# Mutations in a minibinder against a Chloroflexota DinB family protein

Target, a DinB family protein from Chloroflexota: MNFDLAAVFAGRAQLSDLTSDLKHADLRRITDEFFDTINSILAAATDAAVSFVPRDPAASDQSGQGWTLSHIVAHLTATLEESAAIAAMVARGVQFEGRLRYETPWQEISTLQLLQARLRESRRMCCAFLEAWPDNPHLDVTRTMIPQLGPINAVGCQVLGLAHSQAHLDQLRDTLCQYLSSVDA

Starting binder, 71 residues in three helices: SELYEEIFELVIKSLSSKKKLEKTKKKIKKIRKKLKKKFGGNTDDPEIKELIKFLKFAIEFLDDYEGYFFN

A model of the two together, with the target as the first chain:
Amino acid sequence: MNFDLAAVFAGRAQLSDLTSDLKHADLRRITDEFFDTINSILAAATDAAVSFVPRDPAASDQSGQGWTLSHIVAHLTATLEESAAIAAMVARGVQFEGRLRYETPWQEISTLQLLQARLRESRRMCCAFLEAWPDNPHLDVTRTMIPQLGPINAVGCQVLGLAHSQAHLDQLRDTLCQYLSSVDA
Amino acid sequence: SELYEEIFELVIKSLSSKKKLEKTKKKIKKIRKKLKKKFGGNTDDPEIKELIKFLKFAIEFLDDYEGYFFN
């Protein structure tokens, strides 16, 4: 399931409206499917692909280098784990500000085995945070993560992390695609 | 309305890259500056007034999105 942040950004819907029909079981399924999708995208990856530095197409002819697969995975696992942790705390009824983010230094993810290990650990952590929701989540408790999206509840917090992470899937595809093209030449 | 859709597309396409976020923010700032210069920023035309506010909102969203996810 893809979340349309453009509609929220445009003010045509609030994030809470877009998520009003989502249940806890839906969040768990969508989160598991996201990790399955990453594994599918990375099916052709090798040790050499993990540290391959792509060109960033946004930077045109003078483009800097893009992110490696290890960098993208370190980034999205950090942000999704944080979103899941925040969502669990908000679901418990905790009103708080602040960040719960930690990013594994991507330079330490130097092999396919280490990349896969990071993904397995992240999946386990995100699933555990979702399992930690109380039987009766405090869905009336909110916090603001990005001011323009307004206050959001536990479901919204998890959805925001999923939407951000989904925005990186094409980046993963493009980086691996550039690597594969480079070894075929 | 075509400008609104162009801005939406640029914003959405920029969310996966810090460089795209900065480039899009620069482009929107330039558009907003040109409109404010041409119409004074407090124009009587409600459509232009809302467009100038929307462009400010978009710039602020890109700043805060970058700060939250990339910093």

The site spans the target's N-terminal region, around Leu5, Ala6 and Phe9, a hydrophobic stretch from Met145 to Leu149, and a surface bearing Trp67, His75, His164 and His168. The binder initially meets the N-terminal region with Phe8, Val11 and Ile12 of helix 1, while helix 3 lays aromatic side chains across the site, from Phe54 to Phe70. All structures and outcomes here are computed predictions, untested by experiment.

Design 1. What F70Y produces is tighter predicted binding. Like the phenylalanine before it, the binder's Tyr70 rests against the target's Trp67, His75, His164 and His168, and it adds a hydrogen bond to His168. The gain probably comes from giving that histidine a hydroxyl partner while preserving the aromatic packing. This becomes the best design so far.

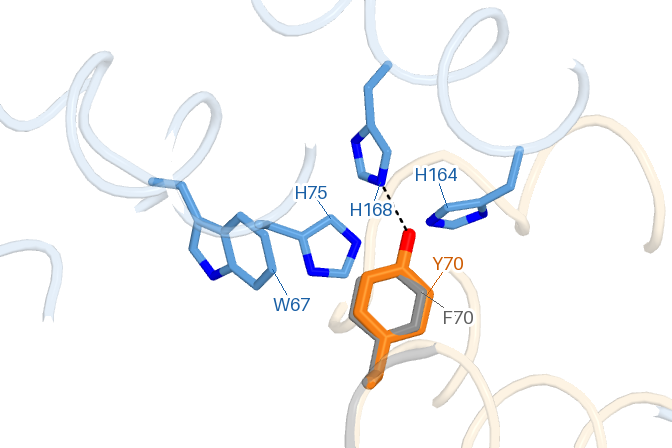
F70Y beside target Trp67, His75, His164 and His168, with the old side chain gray, the new one orange and target residues blue. In every panel, a dashed line is a polar contact in that particular model; the text goes by what most predictions agree on, which may be fewer bonds.

Design 2. With I12Y/F61S/Y68W/F69L in place, predicted binding falls steeply, and no reliable bound arrangement emerges. In the best design so far, the binder's Phe61 covers target Phe9, Ile146, Gln148 and Leu149, while its Tyr68 and Phe69 also meet Ile146. Shrinking or reshaping these rings together plausibly dismantles a hydrophobic core, although no single mutation can be blamed. The set is dropped.

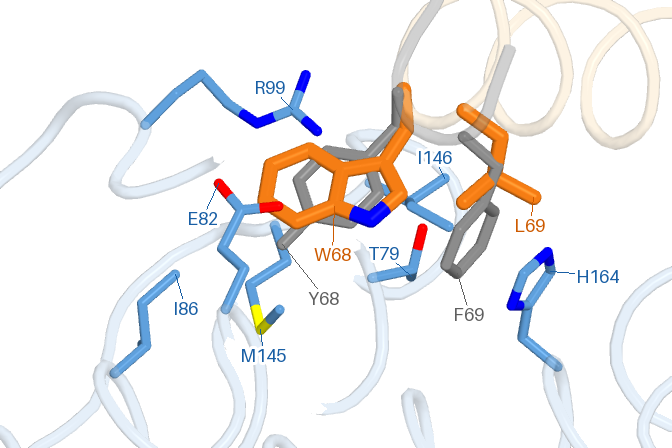
Y68W and F69L with target Thr79, Glu82, Ile86, Arg99, Met145, Ile146 and His164.

Design 3. For this binder, Y65F is predicted to hinder binding. The binder's ring still lies against target Ile146 and His164, but without its hydroxyl it loses the hydrogen bond to His164. Binder Tyr70 also slips off that histidine. The hydroxyl appears to help organize this corner of the interface, and Tyr65 stays.

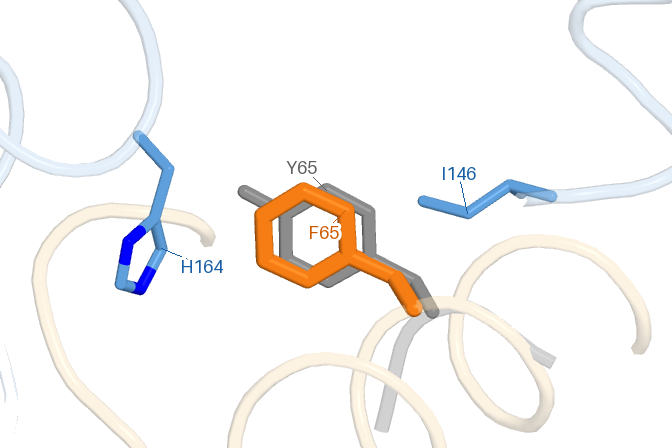
Y65F next to target Ile146 and His164.

Design 4. In our computational screen, I12S leaves predicted binding about the same. The binder's Ile12 leans on target Ala6, which the smaller serine only grazes. A salt bridge appears between binder Glu5 and target Arg12. Either the isoleucine contributes little or such shifts offset its loss. The mutation is not kept.

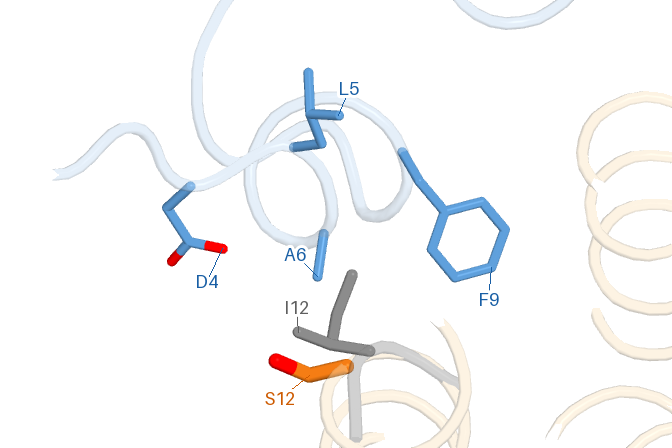
I12S near target Asp4, Leu5, Ala6 and Phe9.

Design 5. Predicted engagement of the target by the F8W/K19R/Y65W/Y70S variant wanes sharply, and the binder docks differently. Its residue 8 moves from target Phe9 and Ala10 to Met89, Val94 and Phe96, and its residue 65 from Ile146 and His164 to Leu100, Arg101, Tyr102 and Phe129. Binder Arg19 and Ser70 make no lasting contact, whereas Lys19 had a salt bridge to target Asp61. Losing both tyrosines that hydrogen-bond to the target's histidines may release the original arrangement. The set is discarded.

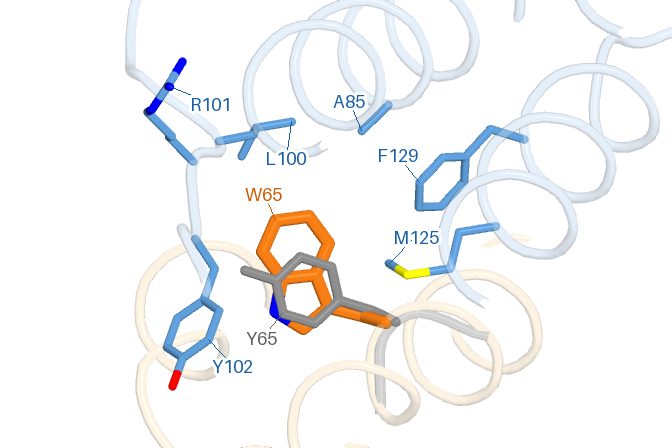
Y65W with target Ala85, Leu100, Arg101, Tyr102, Met125 and Phe129, the old binder superimposed on the new pose.

Design 6. What F8N/I12Y/F54A/D64E produces is stronger modelled binding. Binder residue 8 trades packing on target Phe9 and Ala10 for hydrogen bonds to Asp4 and the backbone of Leu5 and Ala6. The binder's Tyr12 reaches target Asn2, Phe3 and Leu5, and hydrogen-bonds to the Phe3 backbone. On helix 3, Ala54 retains contact with target Phe9 and adds Ala10, while Glu64 touches target Pro147 and Gln148 without the aspartate's hydrogen bond to Gln148.

Removing bulky rings may let the target's N-terminal region settle against side chains that can satisfy its backbone, but the credit cannot be divided among the mutations. All four are carried forward as the best design so far.

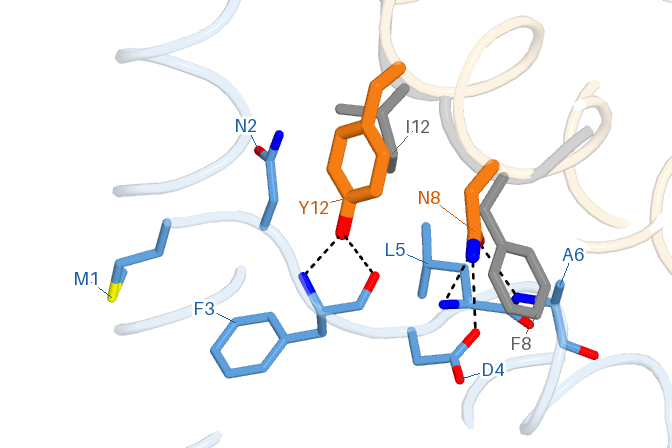
F8N and I12Y along target Met1 to Ala6, the old binder superimposed on the new pose.

Design 7. With F57N in place, predicted binding rises. The binder's Phe57 lay against target Phe9 and Gln148. Asn57 gives up Gln148 but stays on Phe9 and hydrogen-bonds to its backbone, and binder Glu50 now reaches target Arg12. A small amide seems to suit this spot because it can pair with a backbone group that a phenyl ring cannot. This is now the best design so far.

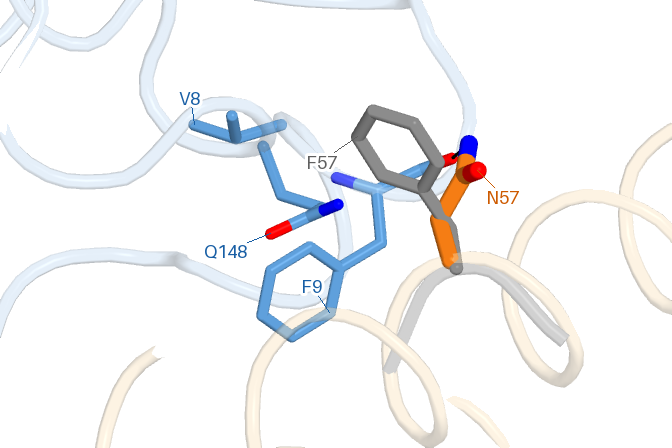
F57N with target Val8, Phe9 and Gln148.

Design 8. For this binder, I7D/L15M/K20F/E60M greatly hinders predicted binding, leaving no dependable model of the complex. Beforehand, binder Ile7 sits on target Ala6 and Phe9, Leu15 skims His164, Ala167 and His168, Lys20 meets Ala58, and Glu60 meets Gln148. Putting a charge into the nonpolar contact at position 7 is a plausible cause, though it is not tested alone. None of these mutations is kept.

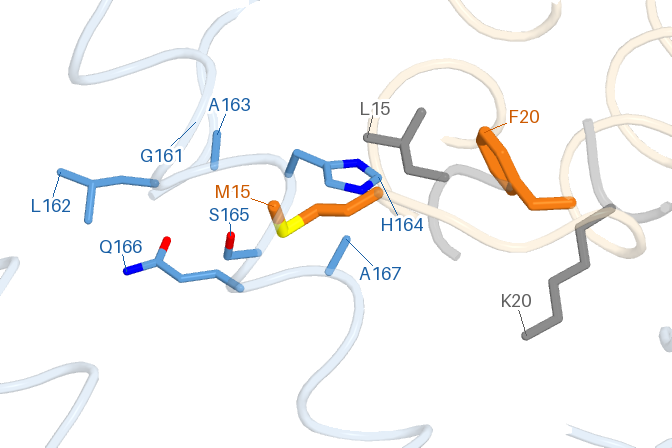
L15M and K20F with target Gly161 to Ala167, the variant superimposed on the earlier design's pose.

Design 9. In our computational screen, V11L/F61L/Y68T/F69S is predicted to weaken binding severely, and the binder's placement becomes uncertain. Binder Val11 has only a marginal contact to lose, but the rings have much more: Phe61 bridges target Leu5 and Phe9 to Ile146 and Leu149, Tyr68 covers Arg99, Met145 and Ile146, and Phe69 meets Thr79, Leu160 and His164. Smaller side chains probably cannot fill these spaces. The set is dropped.

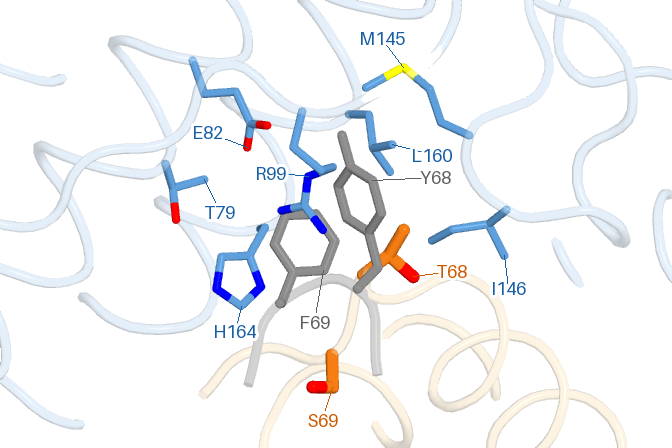
Y68T and F69S with target Thr79, Glu82, Arg99, Met145, Ile146, Leu160 and His164, the variant superimposed on the earlier design's pose.

Design 10. Modelled engagement of the target by the N57D variant wanes dramatically. The binder's Asp57 loses the hydrogen bond to the target's Phe9 backbone and hardly reaches that residue, while binder Tyr4 and Ile7 lose contact with target Ala6. Aspartate resembles asparagine in shape, but it cannot donate a hydrogen bond and brings a charge to a hydrophobic surface. That could explain a heavy cost here even though uncharged phenylalanine is tolerated. Asn57 stays.

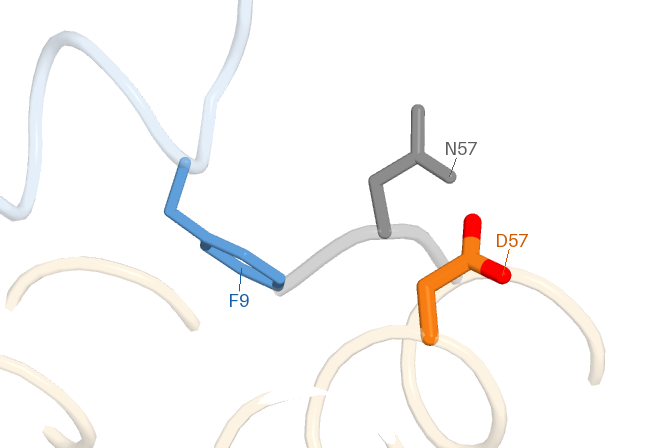
N57D beside target Phe9.

Design 11. What Y4S produces is essentially unaltered predicted binding. The binder's Tyr4 rests on target Ala6 and Ala10, whereas serine merely brushes Ala6 and Arg12. The ring's contact therefore looks dispensable, but with no gain the mutation is not adopted.

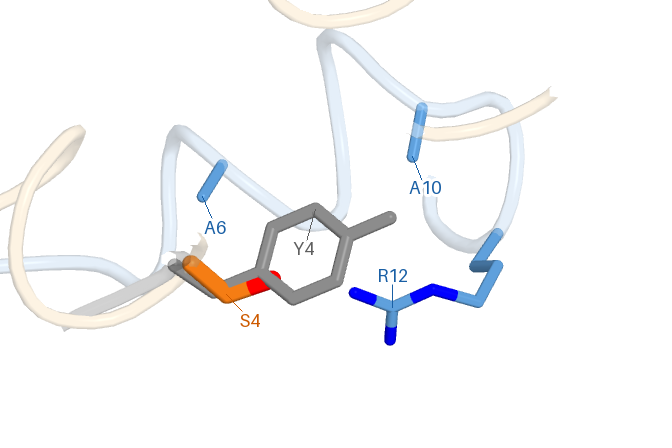
Y4S near target Ala6, Ala10 and Arg12.

Design 12. With Y4S/Y12F/E50D/D63E in place, predicted binding falls a long way. Binder Phe12 shifts to target Asp4 and Ala6, losing the tyrosine's hydrogen bond to the Phe3 backbone, and binder Asn8 loses its hydrogen bonds to Asp4 and the Leu5 backbone. The binder's shorter Asp50 no longer forms the glutamate's salt bridge with target Arg12. Its Ser4 makes no stable contact, nor does residue 63 in either form. Since Y4S alone is neutral, positions 12 and 50 are the likelier causes. The set is discarded.

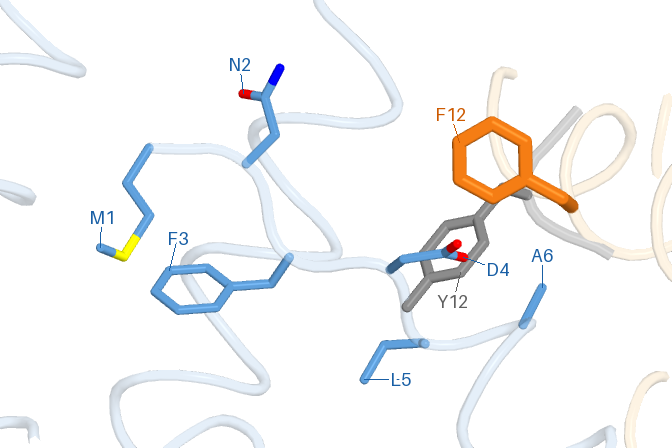
Y12F along target Met1 to Ala6.

Design 13. For this binder, S16R/E50V/Y68L/F69H is expected to hinder binding. Binder Arg16 gains a salt bridge with target Asp170, but Val50 forfeits the one with Arg12. The binder's Leu68 loses target Met145 and the backbone hydrogen bond with Arg99. Its His69 hydrogen-bonds to target His75 and His164 but leaves Thr79 and Leu160. The new polar contacts apparently fail to repay these losses, and the set is not kept.

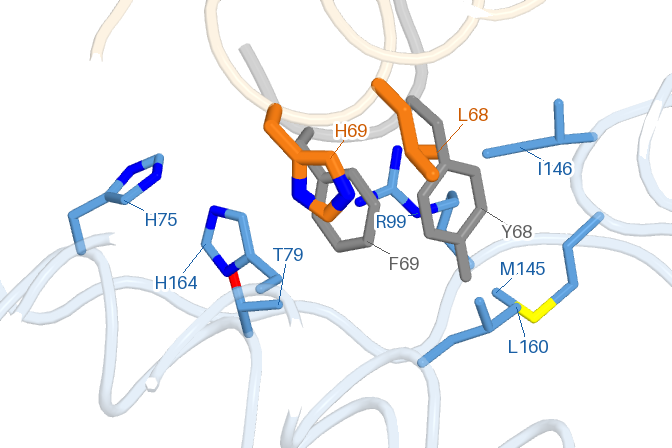
F69H and Y68L with target His75, Thr79, Arg99, Met145, Ile146, Leu160 and His164.

Design 14. In our computational screen, Y12N is predicted to weaken binding. The binder's Asn12 scarcely reaches target Asn2, Phe3 and Leu5, and the hydrogen bond to the Phe3 backbone is gone. Polarity alone seems insufficient, since tyrosine also supplies length and a packing surface. Unlike I12S, this mutation shortens a side chain that is well engaged. Tyr12 stays.

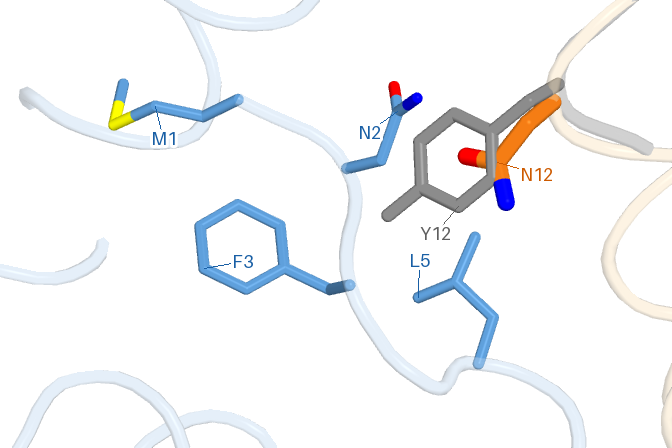
Y12N near target Met1, Asn2, Phe3 and Leu5.

Design 15. Predicted engagement of the target by the K53L variant persists largely unchanged. Lysine and leucine at this binder position both make only glancing contact around target Phe9 and Ala10, so the extra hydrophobicity probably has little to act on. The mutation is not adopted.

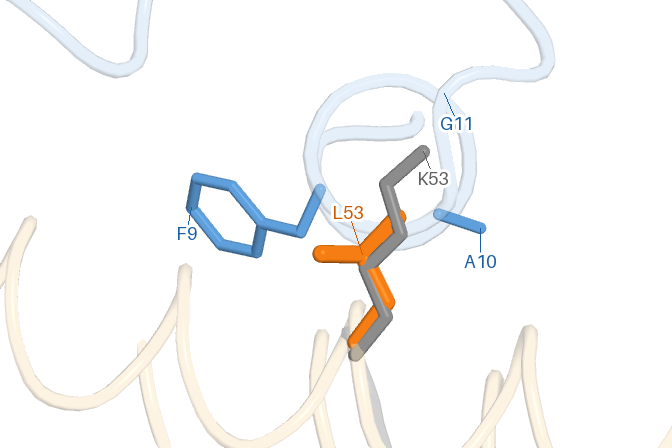
K53L near target Phe9, Ala10 and Gly11.

The best design overall is design 7, which carries F8N/I12Y/F54A/F57N/D64E/F70Y. Its predicted binding is far better than that of the starting binder, and its interface is modelled with confidence.

Final binder: SELYEEINELVYKSLSSKKKLEKTKKKIKKIRKKLKKKFGGNTDDPEIKELIKALKNAIEFLDEYEGYFYN

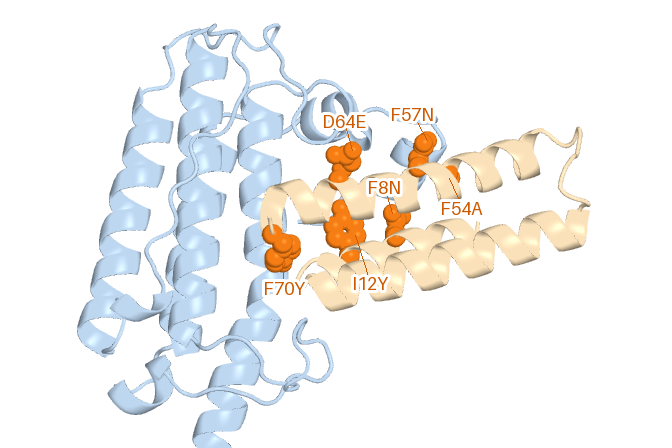
The whole final complex, with the target pale blue, the binder pale orange and side chains that differ from the start as orange spheres.

The predictions favor an aromatic core on helix 3, with binder Phe61, Tyr68 and Phe69 covering the target surface around Phe9, Ile146 and Leu160. These rings are only ever changed in groups, but every such design fares worse. Beside them, tyrosine is preferred to phenylalanine at binder positions 65 and 70, where it hydrogen-bonds to target His164 and His168, respectively.

Along the target's N-terminal region, the predictions favor neutral side chains that hydrogen-bond to backbone: asparagine at binder position 57 and a long, aromatic tyrosine at 12. Binder Asn8, Ala54 and Glu64 are supported only as part of a set, and the salt bridge from binder Glu50 to target Arg12 looks worth retaining. Binder positions 4 and 53 tolerate the single mutations tried. The changes to avoid are aspartate at binder position 57, shortening Tyr12, removing the hydroxyls that face the target's histidines, and replacing several core rings at once.